A binder for this site on an Aspergillus NAD(P)-binding protein has to satisfy an exposed strand, whose backbone needs hydrogen-bond partners, while fitting against helices that mix greasy side chains with charged ones. The starting point is a 63-residue minibinder. All structures here are computed models, and all binding outcomes are predictions rather than measurements.

Target sequence: MLRGVAFITGAASGIGKATAYSLARHGVRQLAIADINFPAAQETAHDLQTQFSDVQALPLNLDVTDPASIQNAITETVAQFGRIDYAVNSAGIVGSTAYSSEHDIASWQKTLDVNLNGVWMTSREEITVMLTQEKLDERFGSCS

Starting binder: SDERDPIVINQFYEGGRPVVKATVYPKDDDPELIRKARELLRITTEDFPLSIEYDFELETERR

Predicted complex (target, then binder):
Amino acid sequence: MLRGVAFITGAASGIGKATAYSLARHGVRQLAIADINFPAAQETAHDLQTQFSDVQALPLNLDVTDPASIQNAITETVAQFGRIDYAVNSAGIVGSTAYSSEHDIASWQKTLDVNLNGVWMTSREEITVMLTQEKLDERFGSCS
Amino acid sequence: SDERDPIVINQFYEGGRPVVKATVYPKDDDPELIRKARELLRITTEDFPLSIEYDFELETERR
């Protein structure tokens, strides 16, 4: 049974949404549901709490290509749940179905930006916070 | 393992194939953290389409 706080990007659709459900099914009870489509993130968070009555799901608006948006979403997660233990960065996968059709150059550039820059920028911000929270926990005497 | 040990799952495309990579940041050798990261990889991907081949990777980053 997993325990801890999950922060999931790209969580409103596709594989990211499936990941959120799988984590809740395996015992995660505190999940930040982050997506650029905020209404869809709200729907996912609502559905999770309906299916798992003891789950707390925090919907967040997140653009993984915007460093300020990343930092805000992480800050809100820590404010609500106190920590992040599992960070799942799925936003890059959501745009992958574009291979089957023609897209204008702007749409193709956005897909690359999410896959290359957004995943790495989000990962760096997540790691910075997660390693910092570990130090604070040890200063107050371990929570185990 | 200790809940303070971060596990990051990155899901992205590389070379036209989907990649799921778990990264852990242990202070010392920690076989229990490695086991937890592999379990998390399986859990986070258990509902993925079976018709698509995924590359699954586990990396250790020392701090």

The binder's first strand, through Ile7, Ile9 and Gln11, pairs with the target backbone from Asp85 to Asn89, while its helix rests against target Thr19, Ser22 and His26. Each variant is compared with the parent sequence, the best design up to that point.

R4D replaces a loop arginine that lies against target Arg83, Glu134 and Asp137. For binding to the target, the swap is predicted to be detrimental. The aspartate only grazes Arg83, probably because it is short and poorly suited to acidic neighbors.

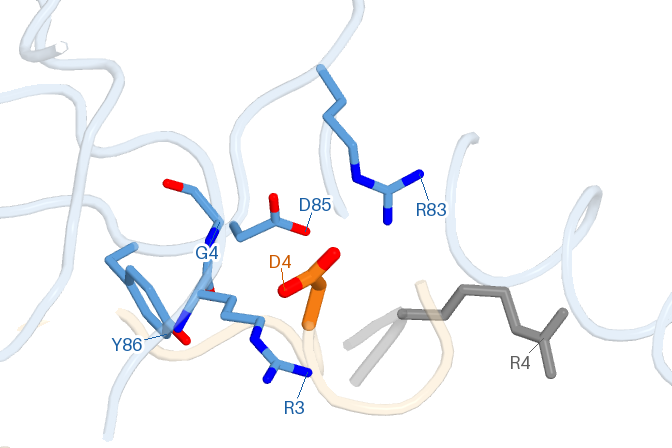
R4D near target Arg83 and Asp85, with the old side chain overlaid in gray, the new one in orange and target residues in blue. In every panel, a dashed line is a polar contact in that particular model; only those that persist from model to model count as bonds in the text.

E3D+Q11E+I43L alters a loop residue with a backbone hydrogen bond to target Arg83, a strand residue touching target Ser90 and Ile93, and a helix residue touching target Leu2, Ser22, Leu23 and His26. The modeled complex is likely looser than with the parent sequence. Binder Asp3 has no steady partner, Glu11 gains a hydrogen bond to target Thr19 but leaves Ile93, and Leu43 loses target Leu23. Reduced nonpolar packing may contribute, though no swap is isolated.

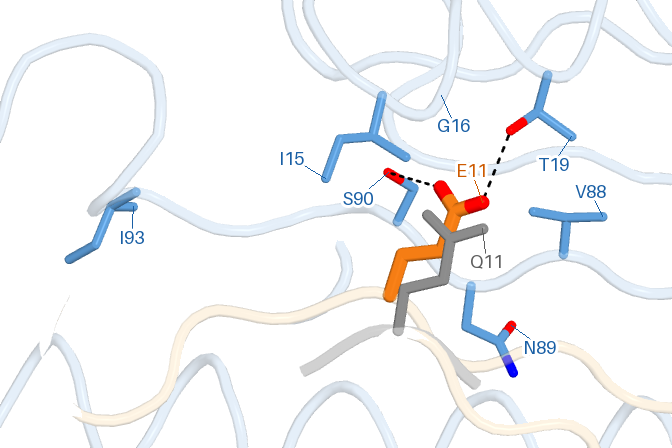
Q11E among target Ile15, Thr19, Ser90 and Ile93.

D5N+E46S+F48H changes a loop aspartate near target Glu134, a helix glutamate engaging target Ser22, Arg25 and His26, and a loop phenylalanine on target Ile15. Predicted affinity decreases. Binder Asn5 makes no lasting contact, His48 meets target Ile15 and Ala18, and Ser46 keeps only a hydrogen bond to target Ser22. The missing salt bridge to Arg25 is one plausible cost.

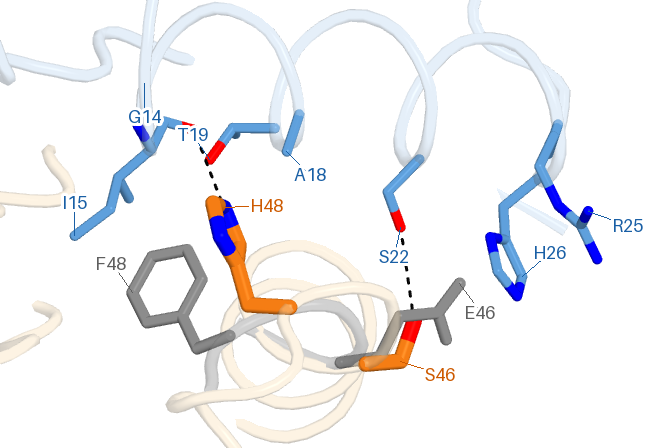
F48H and E46S beside target Ile15, Ala18, Ser22 and Arg25.

K36W replaces a helix lysine that lies along target Tyr86 and hydrogen-bonds to it. Carrying this swap, the binder is impaired in predicted binding. Tryptophan touches target Tyr86 and Phe140, but the added aromatic contact apparently does not repay the lost hydrogen bond and weakened loop contacts.

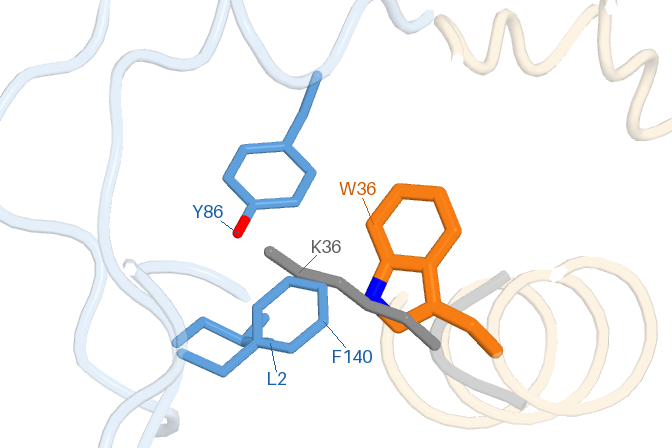
K36W with target Leu2, Tyr86 and Phe140.

P6A+T44I+F48A changes a loop proline on target Met130 and Leu131, a helix threonine on target Thr19 and Leu23, and the phenylalanine on target Ile15. Together the swaps are expected to weaken the interaction. Binder Ala6 keeps the proline's partners, Ile44 retains only packing against Thr19, and Ala48 loses contact. The whole binder shifts, so the cause is hard to place.

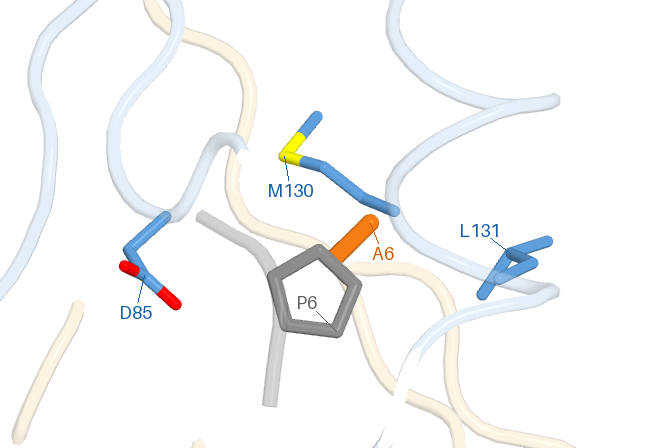
P6A near target Asp85, Met130 and Leu131.

E46D shortens the glutamate that forms a salt bridge with target Arg25 and hydrogen-bonds to target Ser22 and His26. The computed effect on binding is detrimental. Aspartate merely rests against His26. Since the charge is unchanged, reach appears to matter here.

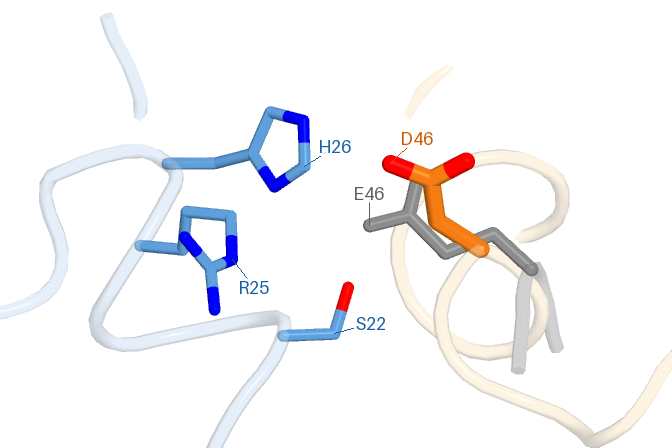
E46D facing target Ser22, Arg25 and His26.

P18L replaces a proline in the binder's second strand that just brushes target Ile93. The complex is predicted to be far tighter, and this variant becomes the parent sequence. Leucine settles against target Ile15. It probably helps by covering nonpolar surface, and it also restores a backbone NH, which may suit the strand better.

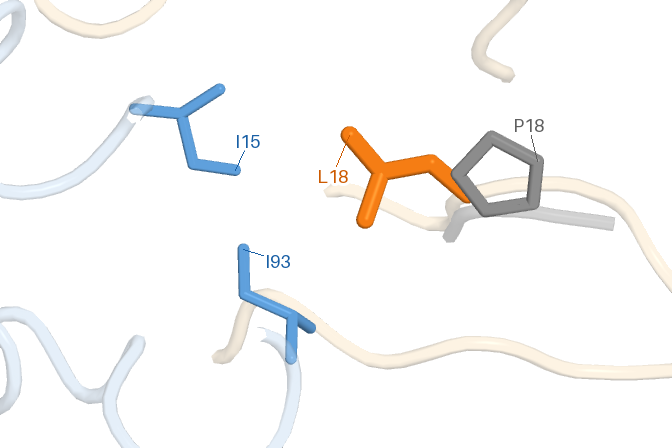
P18L with target Ile15 and Ile93.

D2N+P6A+E39R changes a loop aspartate near target Glu134, the proline on target Met130, and a helix glutamate with no steady partner. Relative to the new parent sequence, predicted affinity falls. Binder Asn2 sits free, Ala6 touches target Met130 and Leu131, and Arg39 reaches target Leu2. Binder Ile7 loses its backbone pairing with target Asp85, suggesting that the strand end frays.

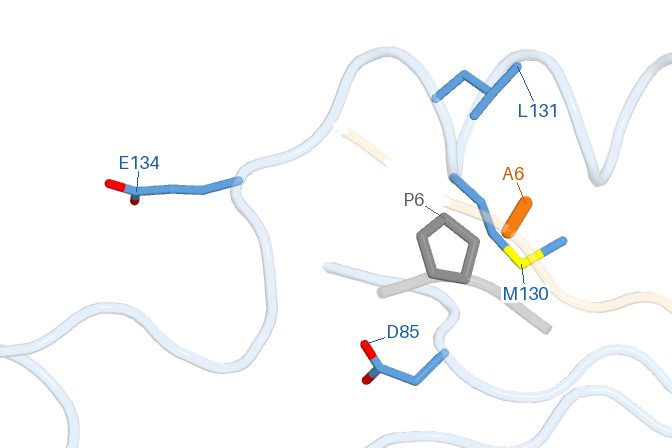
P6A beside target Asp85, Met130, Leu131 and Glu134.

E39R alone reverses the charge of that unengaged helix glutamate. The binder is essentially unchanged in predicted binding, and the parent sequence stays. Arginine only skims target Met1 and Leu2, consistent with a peripheral position.

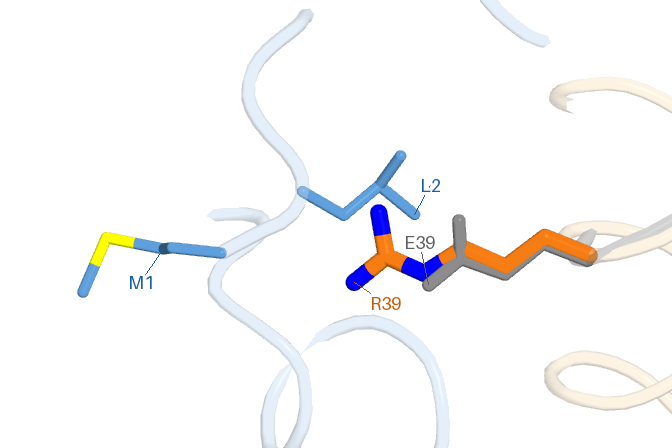
E39R near target Met1 and Leu2.

D2N+Q11L+E39R revisits the aspartate near target Glu134 and the free glutamate, and replaces the strand glutamine lying against target Ile15 and Ser90. The combination is predicted to strengthen the interaction, and all three swaps join the parent sequence. Binder Leu11 keeps the backbone pairing with target Asn89, contacts target Ser90 and Ile93, and adds a backbone hydrogen bond to target Asn115. Binder Tyr13 gains target Leu112, while binder Leu18 leaves Ile15, so that particular contact seems dispensable. With E39R neutral alone, the gain plausibly comes from nonpolar packing at position 11, relief of repulsion at position 2, or both.

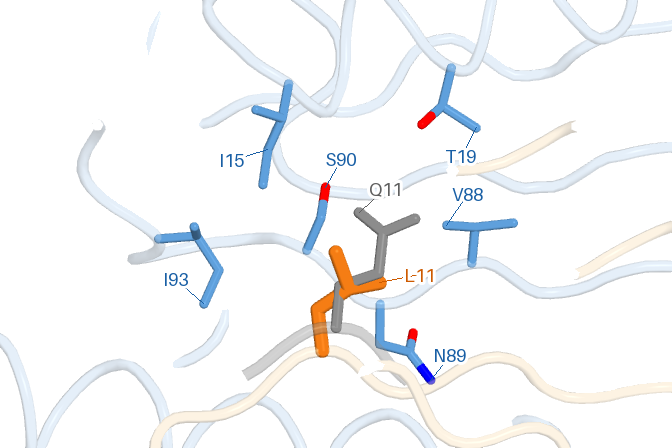
Q11L among target Ile15, Asn89, Ser90 and Ile93.

D5R+Y25E+I34V changes another loop aspartate near target Glu134, a loop tyrosine on target Ile127 and Leu131, and a helix isoleucine without target contacts. For predicted binding, the set is strongly detrimental. Binder Arg5 scarcely reaches target Asp85, Val34 stays unengaged, and Glu25 keeps only Leu131. Trading an aromatic ring for a charge at a greasy patch may explain part of the loss.

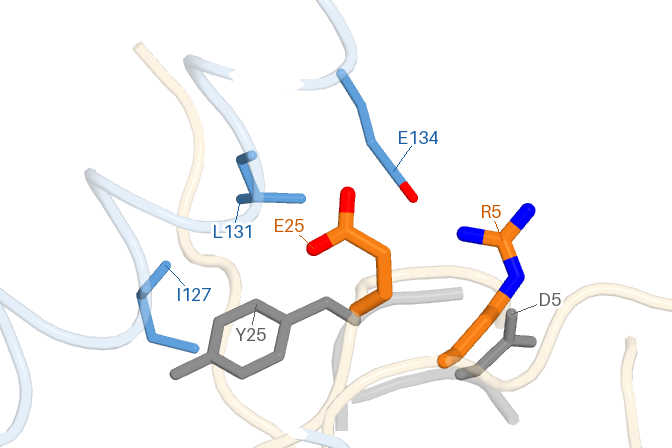
Y25E and D5R with target Ile127, Leu131 and Glu134.

D5R+P6A+Y13F changes the same aspartate, the proline on target Met130 and Leu131, and a strand tyrosine that touches target Ile93, Trp108 and Leu112 and hydrogen-bonds to the backbone of target Val94. The modeled complex is likely far looser. Binder Arg5 now approaches the like charge of target Lys135, and Phe13, lacking the hydroxyl, contacts only target Ile93 and Ala98. Binder Ala6 holds its partners, but Ile7 again unpairs from target Asp85. Any of these changes could contribute.

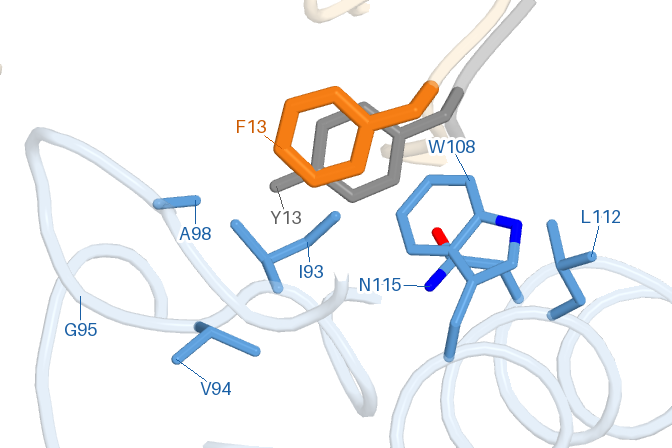
Y13F amid target Ile93, Val94, Ala98, Trp108 and Leu112.

T44I replaces the helix threonine that touches target Thr19 and makes a backbone hydrogen bond to it. Computed affinity decreases. Isoleucine keeps the packing but loses the bond, as it did in combination, perhaps because its bulk alters how the helix sits.

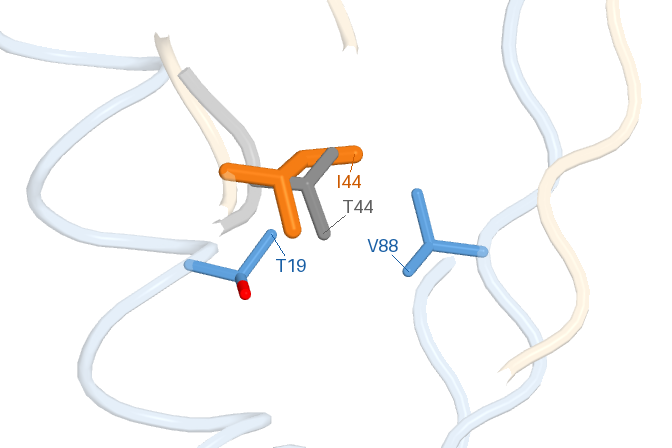
T44I next to target Thr19 and Val88.

L11A+Y13F+E46L changes the leucine on target Ser90 and Ile93, the tyrosine bonded to target Val94, and the glutamate engaging target Arg25 and His26. The binder is severely impaired in predicted binding. Its Ala11 keeps the backbone bonds but loses Ile93, its Phe13 loses target Val94 and Trp108, and its Leu46 hardly meets the target helix. Lost packing and lost polar bonds probably add up, in unknown proportions.

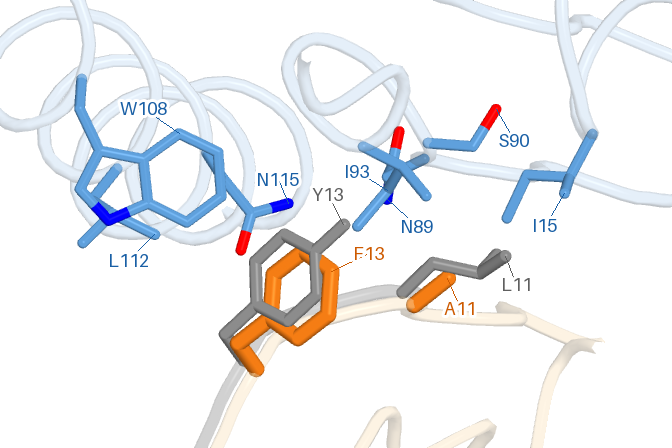
L11A and Y13F with target Ser90, Ile93, Trp108 and Leu112.

Y13R+L18V+R39N changes that tyrosine, the second-strand leucine now on target Ile93, and the arginine skimming target Met1, Leu2 and His26. These swaps are expected to weaken the interaction. Binder Arg13 keeps Ile93 and hydrogen-bonds to target Ser96 but gives up target Val94, Trp108 and Leu112. Binder Val18 only brushes Ile93, and Asn39 has no steady partner. Thinner coverage of this nonpolar patch is a likely cause.

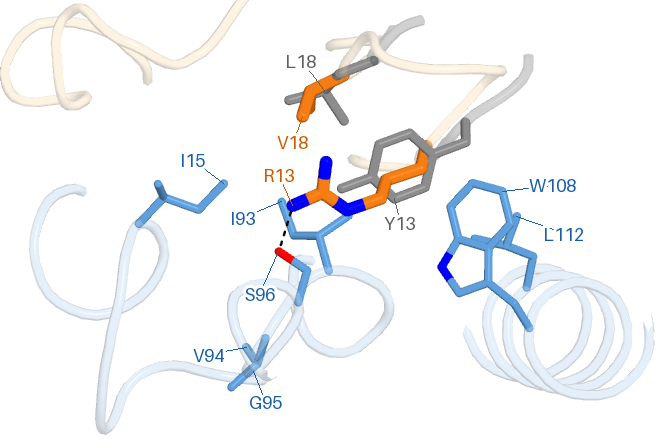
Y13R and L18V around target Ile93, Ser96, Trp108 and Leu112.

P6A alone replaces the proline resting on target Met130 and Leu131. The swap is predicted to be strongly detrimental to binding. Alanine still touches both, yet binder Ile7 loses target Asp85 and Tyr86, and binder Val8 loses Met130. The rigid proline probably positions the start of the strand, and its removal may have contributed to each earlier loss involving P6A.

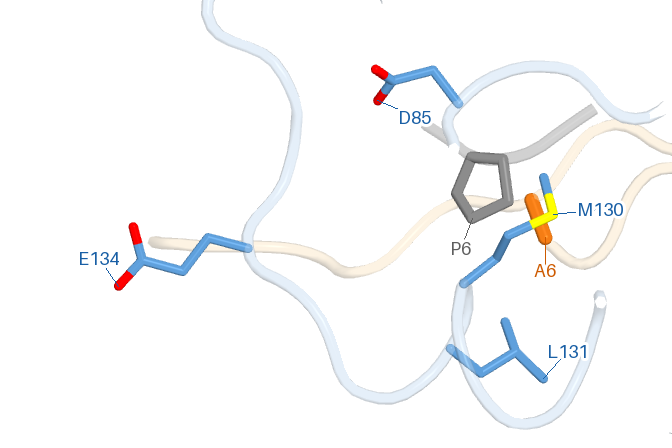
P6A with target Asp85, Met130 and Leu131.

The best design carries D2N+Q11L+P18L+E39R and is predicted to bind far better than the start, with a confidently modeled interface.

Final binder: SNERDPIVINLFYEGGRLVVKATVYPKDDDPELIRKARRLLRITTEDFPLSIEYDFELETERR

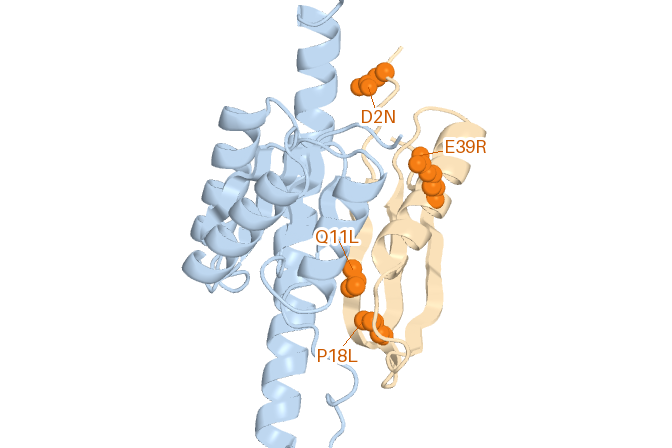
The final complex, with the target in pale blue, the binder in pale orange and side chains that differ from the start as orange spheres.

The predictions favor a binder strand that pairs with target Asp85, Ala87 and Asn89, entered through a proline at binder position 6. Around target Ile93 they favor leucine at binder position 18, the clearest single gain, along with leucine at 11 and tyrosine at 13, although the evidence for those two comes from combined swaps. The same caution applies to binder Tyr25, Ile43 and Phe48, which cover other nonpolar patches.

On the binder helix, the models prefer polar side chains of the right size: Lys36 for target Tyr86, Thr44 for target Thr19, and Glu46 for target Arg25 and His26. Binder position 39 tolerates either charge. The predictions argue against alanine at binder position 6, aspartate at 4, a shorter side chain at 46 and bulky nonpolar residues at 36 or 44.